# Reshaping a nanobody against a DinB-like protein

A histidine on a helix, with two more histidines close by, marked the binding site on our target, a bacterial DinB-like domain-containing protein.

The target sequence: MRPARNDYADYYQQYIDLVEGEDILNILSSLNKEISDVSNSFPQSKGNYSYAPGKWSVKEVIGHMMDTDRIFAYRALAIARGEKQPLPSFNQDDYVKNGKFNLRELSDLTYEYRLLRESNILLFKGFDQSVYSNRGIAAEREVTVLALMWMIAGHQKHHLNILREKYLQ

The starting nanobody: DVQLVESGGGLVQAGGSLRLSCAASGFTIDDYTVYWGRQAPGKGREWVSGITDIYGNPAYASSVKGRFTISRDNAKNTLYLQMNNLKPEDTALYYCARLDDDDFFREYWGQGTQVTVSS

Every structure here was predicted, and every verdict on binding was computed from those models rather than measured. Numbering runs sequentially along each chain, not by an antibody scheme.

That histidine was H155. Along with target H64 and H159, it hydrogen-bonded to D102 in the nanobody's CDR3 loop. Elsewhere, CDR2 and framework residue W47 lay against the target's helices.

## Y55L and D101E

We began with Y55L in CDR2 and D101E in CDR3, a predicted loss. Binder Y55 had rested on target N161 and E165, hydrogen-bonding to the latter, while D101 lay against target Q92. Leucine could not supply that bond, but the design had no reliable pose, so the cause stayed uncertain.

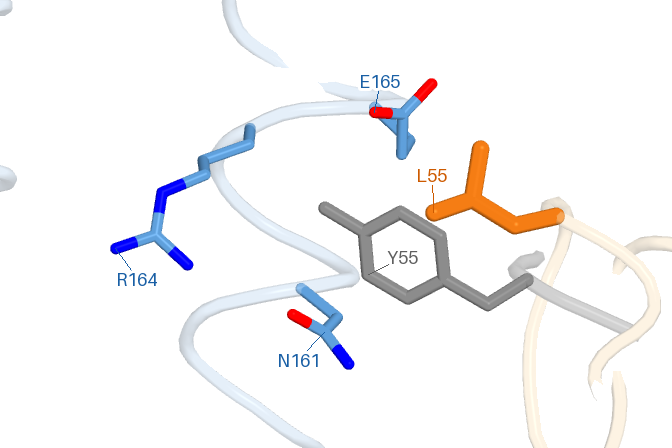
Y55L beside target N161, R164 and E165, with the old side chain gray, the new one orange and target residues blue. In every panel, a dashed line is a polar contact in that particular model; the description keeps to bonds found in a majority of the models.

## D103Y and F105W

Two aromatic substitutions in CDR3, D103Y and F105W, brought a predicted loss. Binder D103 had formed a salt bridge with target R75 and a hydrogen bond to the backbone of target F90, whereas F105 had no steady partner. Removing the charge may have hurt, though the new placement was too uncertain to read.

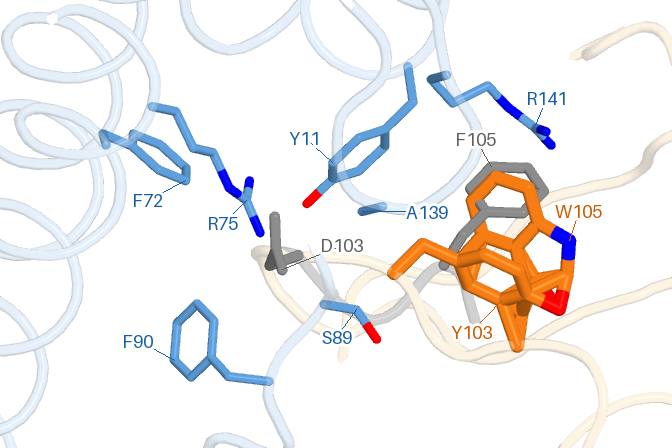
D103Y and F105W near target R75, F90 and R141.

## L99Y and D101S

Pairing L99Y with D101S, both in CDR3, gave a predicted loss. The original side chains had touched target Y11 and Q92, respectively. With no dependable model of the new complex, contacts could not explain the result.

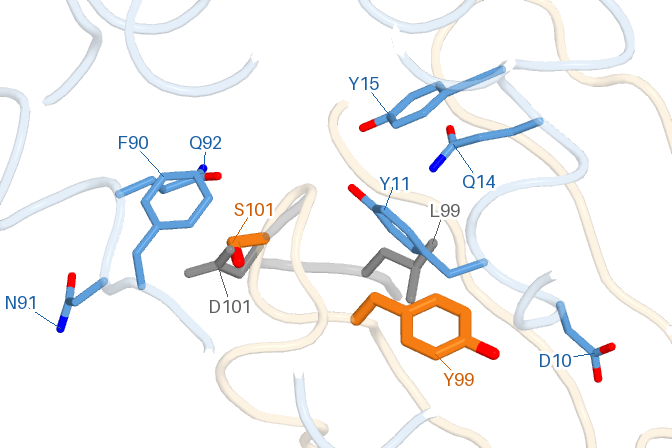
L99Y and D101S with target Y11, Y15 and Q92.

## N57I, D103M and F105E

Next came N57I in CDR2 with D103M and F105E in CDR3, and the outcome was a predicted loss. Binder N57 had only grazed target L18. Methionine could not replace the salt bridge to target R75, a plausible cost, although the pose was unresolved.

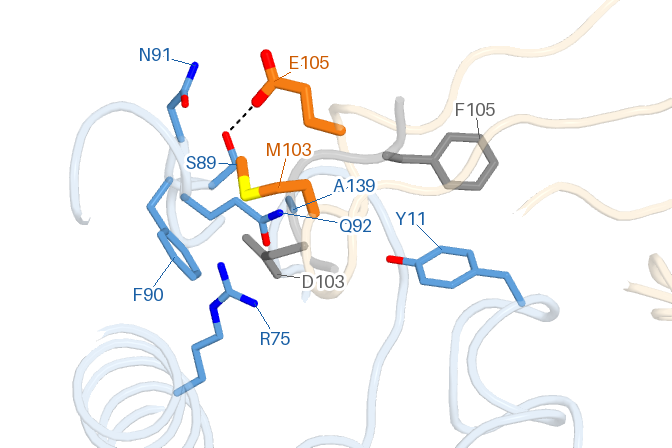
D103M and F105E near target R75, S89 and F90.

## I51Y, T52S and D101L

I51Y and T52S in CDR2, together with D101L in CDR3, produced a predicted loss. Binder I51 had hydrogen-bonded through its backbone to target Q14, which T52 also touched, and D101 had met target Q92. No trustworthy pose emerged to apportion the blame.

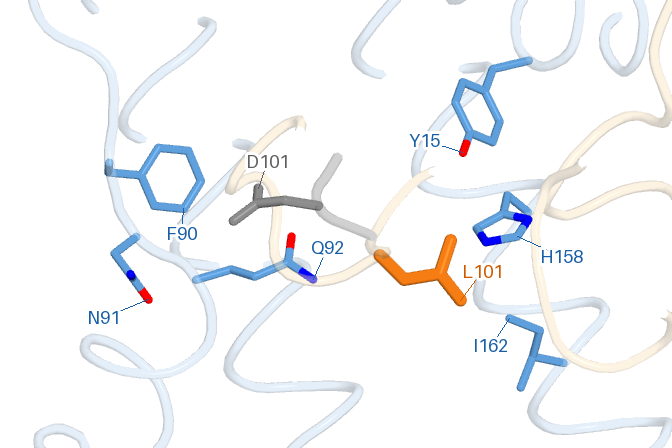
D101L, laid onto the earlier design's pose, near target F90, N91 and Q92.

## I51T and F104T

Threonines entered CDR2 and CDR3 as I51T and F104T, for a predicted loss. Binder I51 had reached target Q14 through its backbone, and F104 had lacked a consistent contact. Both hydrophobic side chains might have supported the loops, but the modelled complex was too doubtful to tell.

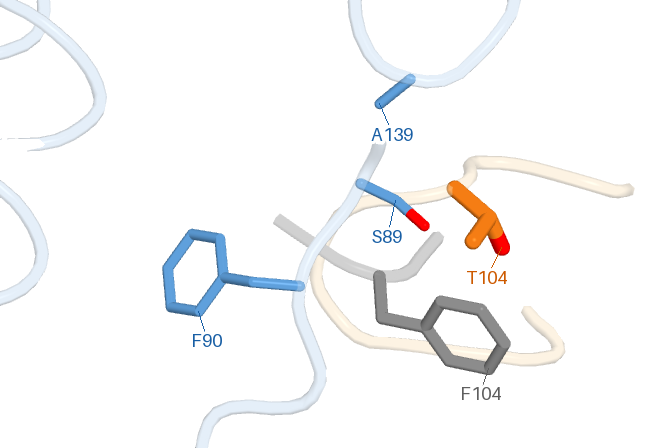
F104T beside target S89, F90 and A139.

## L99V and D103N

The CDR3 substitutions L99V and D103N registered a predicted loss. Valine shortened the side chain that had met target Y11, and asparagine neutralized the partner of target R75. Either could have mattered, and the nanobody could not be placed reliably. The starting sequence remained the working design.

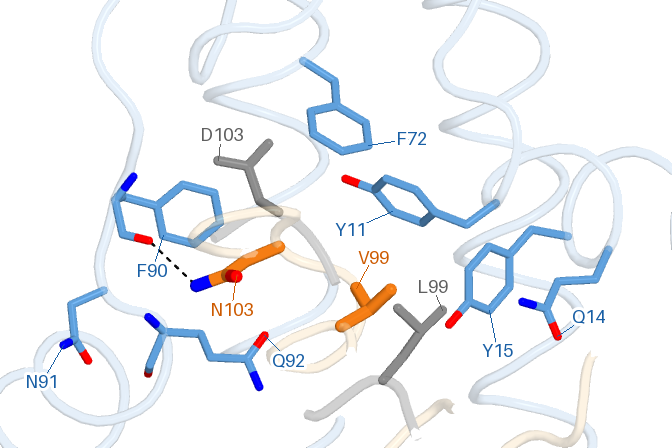
L99V and D103N among target Y11, F72 and F90.

## V34M, D102F and F105I

V34M in CDR1, with D102F and F105I in CDR3, delivered a large predicted gain. Binder position 102 gave up its hydrogen bonds to the three histidines. The phenylalanine instead nestled among target Y12, Y15, T68, F72, M151 and H155, while its backbone bonded to target Y12 and Q92.

Filling this largely hydrophobic pocket seemed the likeliest explanation, since binder M34 only brushed target Q14, as valine had, and I105 found no steady partner. Still, the three substitutions came together, and all entered the working design.

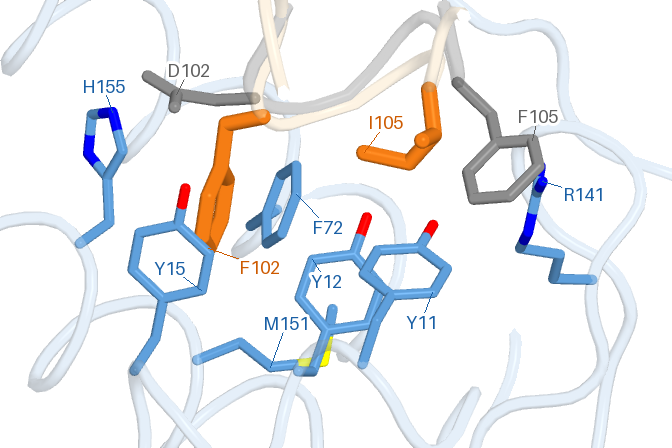
D102F and F105I with target Y12, Y15, F72, M151 and H155.

## T52L and Y55T

In CDR2, T52L and Y55T yielded a predicted gain. Binder T52 had touched target Q14 alone, while leucine also reached target Y15, L18 and H158, probably burying more nonpolar surface. Binder T55 stayed against target N161 and E165 without tyrosine's hydrogen bond. Nearby, binder D53 gained a hydrogen bond to target H158, although CDR1 lost its salt bridges to target K166. Both substitutions were carried forward.

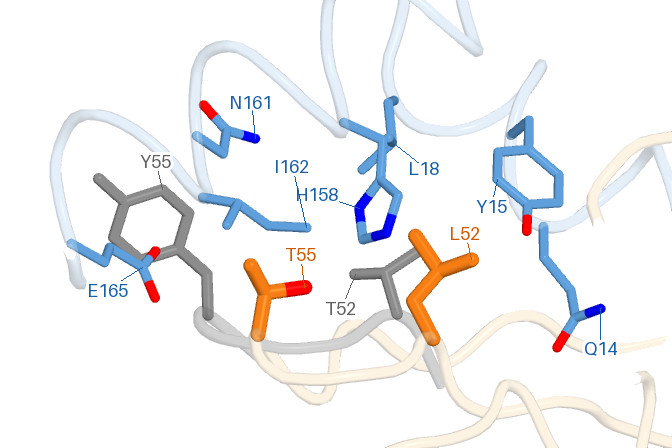
T52L and Y55T against target Q14, Y15, L18, H158 and E165.

## L99M and D101G

Back in CDR3, L99M and D101G led to a predicted gain. Methionine kept leucine's contact with target Y11 and added target Y15. Glycine surrendered a hydrogen bond to the backbone of target Q92, but binder T33 settled against target Q14 and Y15, and binder Y35 against target Y11. Closer packing along that helix may have outweighed the missing bond. The working design took both substitutions.

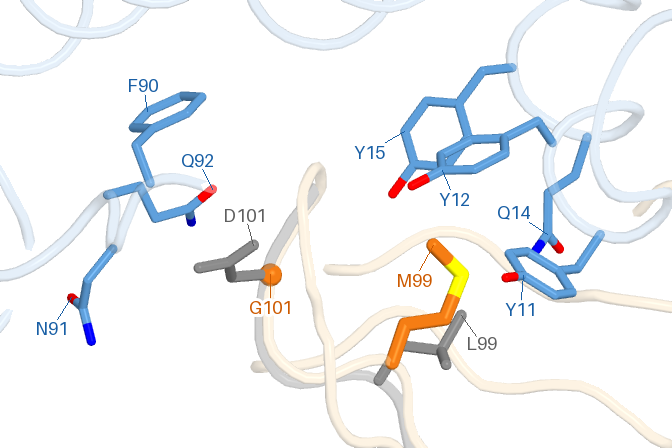
L99M and D101G near target Y11, Y15 and Q92.

## L52T and F102D

L52T in CDR2 and F102D in CDR3 restored two starting residues, at a large predicted loss. Threonine retained only target H158 of leucine's four partners. Aspartate recovered its hydrogen bonds to the histidines but gave up most of the ring's packing. Those bonds apparently could not repay the hydrophobic contact lost at the two positions, and neither reversal was kept.

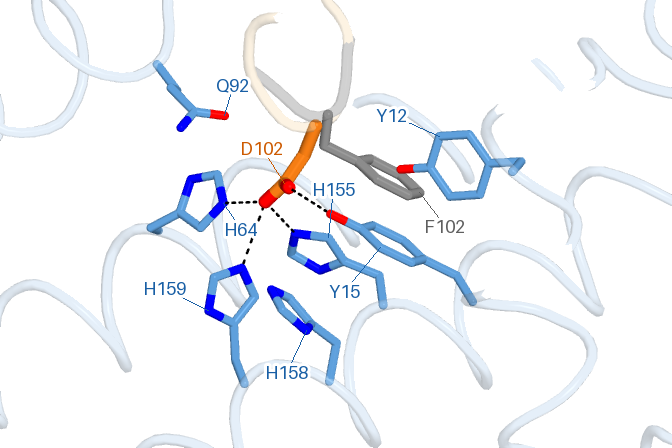
F102D among target Y15, H64, H155 and H159.

## I54G and I105G

With I54G in CDR2 and I105G in CDR3, the result was a predicted loss. In the working design, I54 leaned on target I162 and K166, and I105 had by now settled against target S89 and E140. The glycines left little of either contact and may also have loosened the loops.

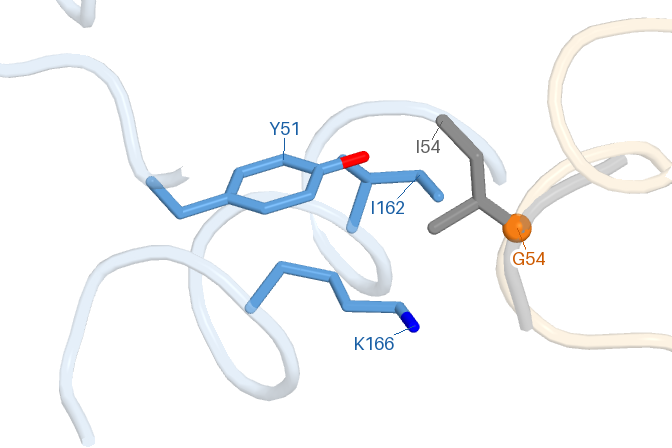
I54G beside target Y51, I162 and K166.

## G101S and I105G

Combining G101S and I105G within CDR3 came out as a predicted loss. Serine sat more fully against target Q92 than glycine had, but binder F102 lost its backbone bond to that residue. Position 105 again let go of target S89 and E140, suggesting that isoleucine was useful, though I105G was never tested alone.

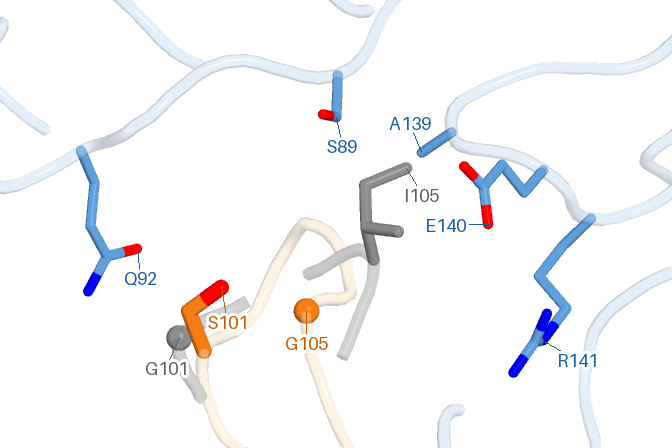
G101S and I105G with target S89, Q92 and E140.

## Y35W and D103F

Y35W in CDR1 and D103F in CDR3 incurred a large predicted loss. Tryptophan added target D10 to the existing Y11 contact, and phenylalanine spread onto target H64, D67, T68 and I71. Yet the salt bridge to target R75 and the bond to target F90's backbone vanished, as did binder T33's hold on target Q14 and Y15. The added packing seemingly could not compensate.

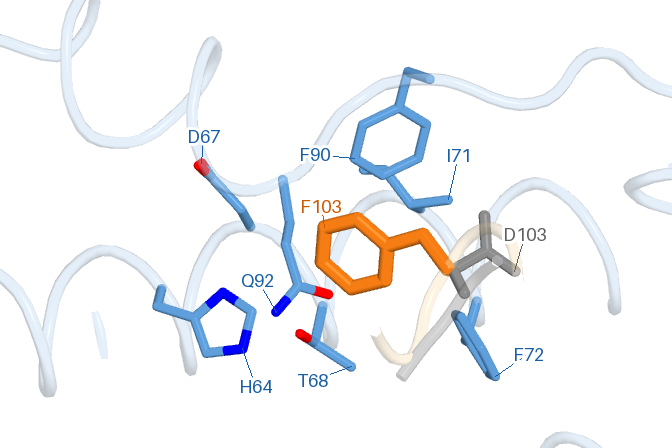
D103F among target H64, T68, I71, F72 and F90.

## D31Q and D103K

For D31Q in CDR1 and D103K in CDR3, the predicted loss was large. The two aspartates had paired with target K55 and R75, respectively. Glutamine removed one charge and lysine reversed the other, possibly repelling the arginine, though no credible pose was available to confirm it.

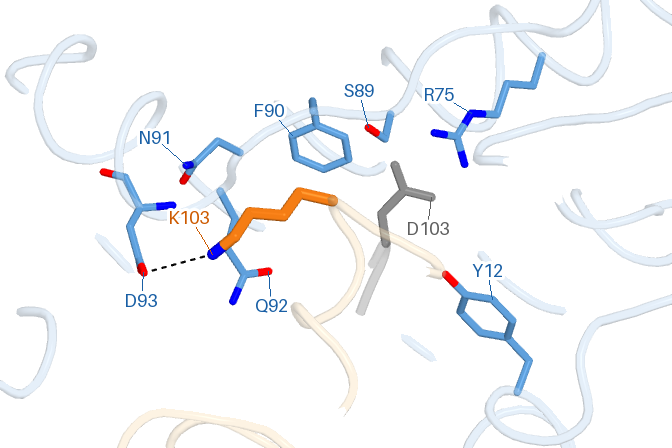
D103K near target R75, F90 and D93.

## What this target wanted

The best design overall carried V34M, T52L, Y55T, L99M, D101G, D102F and F105I. It showed a large predicted gain over the start, with a confidently modelled interface.

Its sequence: DVQLVESGGGLVQAGGSLRLSCAASGFTIDDYTMYWGRQAPGKGREWVSGILDITGNPAYASSVKGRFTISRDNAKNTLYLQMNNLKPEDTALYYCARMDGFDFIREYWGQGTQVTVSS

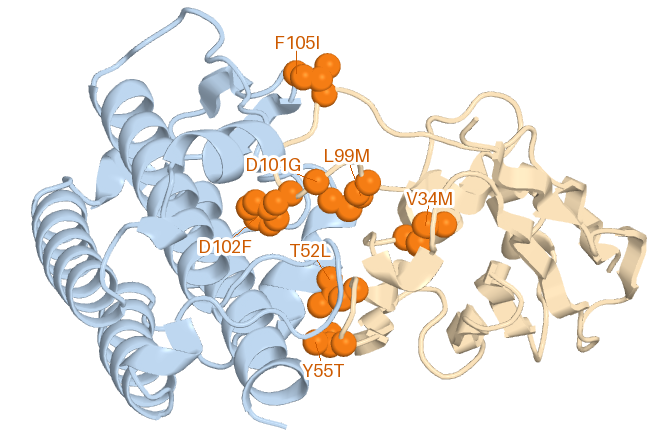
The whole final complex, with the target pale blue, the binder pale orange and side chains that differ from the start as orange spheres.

The predictions favored contrasting neighbors in CDR3: an aromatic ring at binder position 102, in the pocket beside target H155, and an aspartate at 103, facing target R75. They also favored leucine at 52 and methionine at 99 against the target helix bearing Y11, Y15 and L18, alongside threonine at 55 and glycine at 101. Isoleucines at 54 and 105 extended the packing, while binder D31, T33 and W47 held target K55, Y15 and the D10 region, respectively.

The models argued against aspartate at 102, against trimming those isoleucines to glycine, and against replacing D103, since every design that did so fared worse. Because substitutions always came in groups, each single-position preference remained an inference.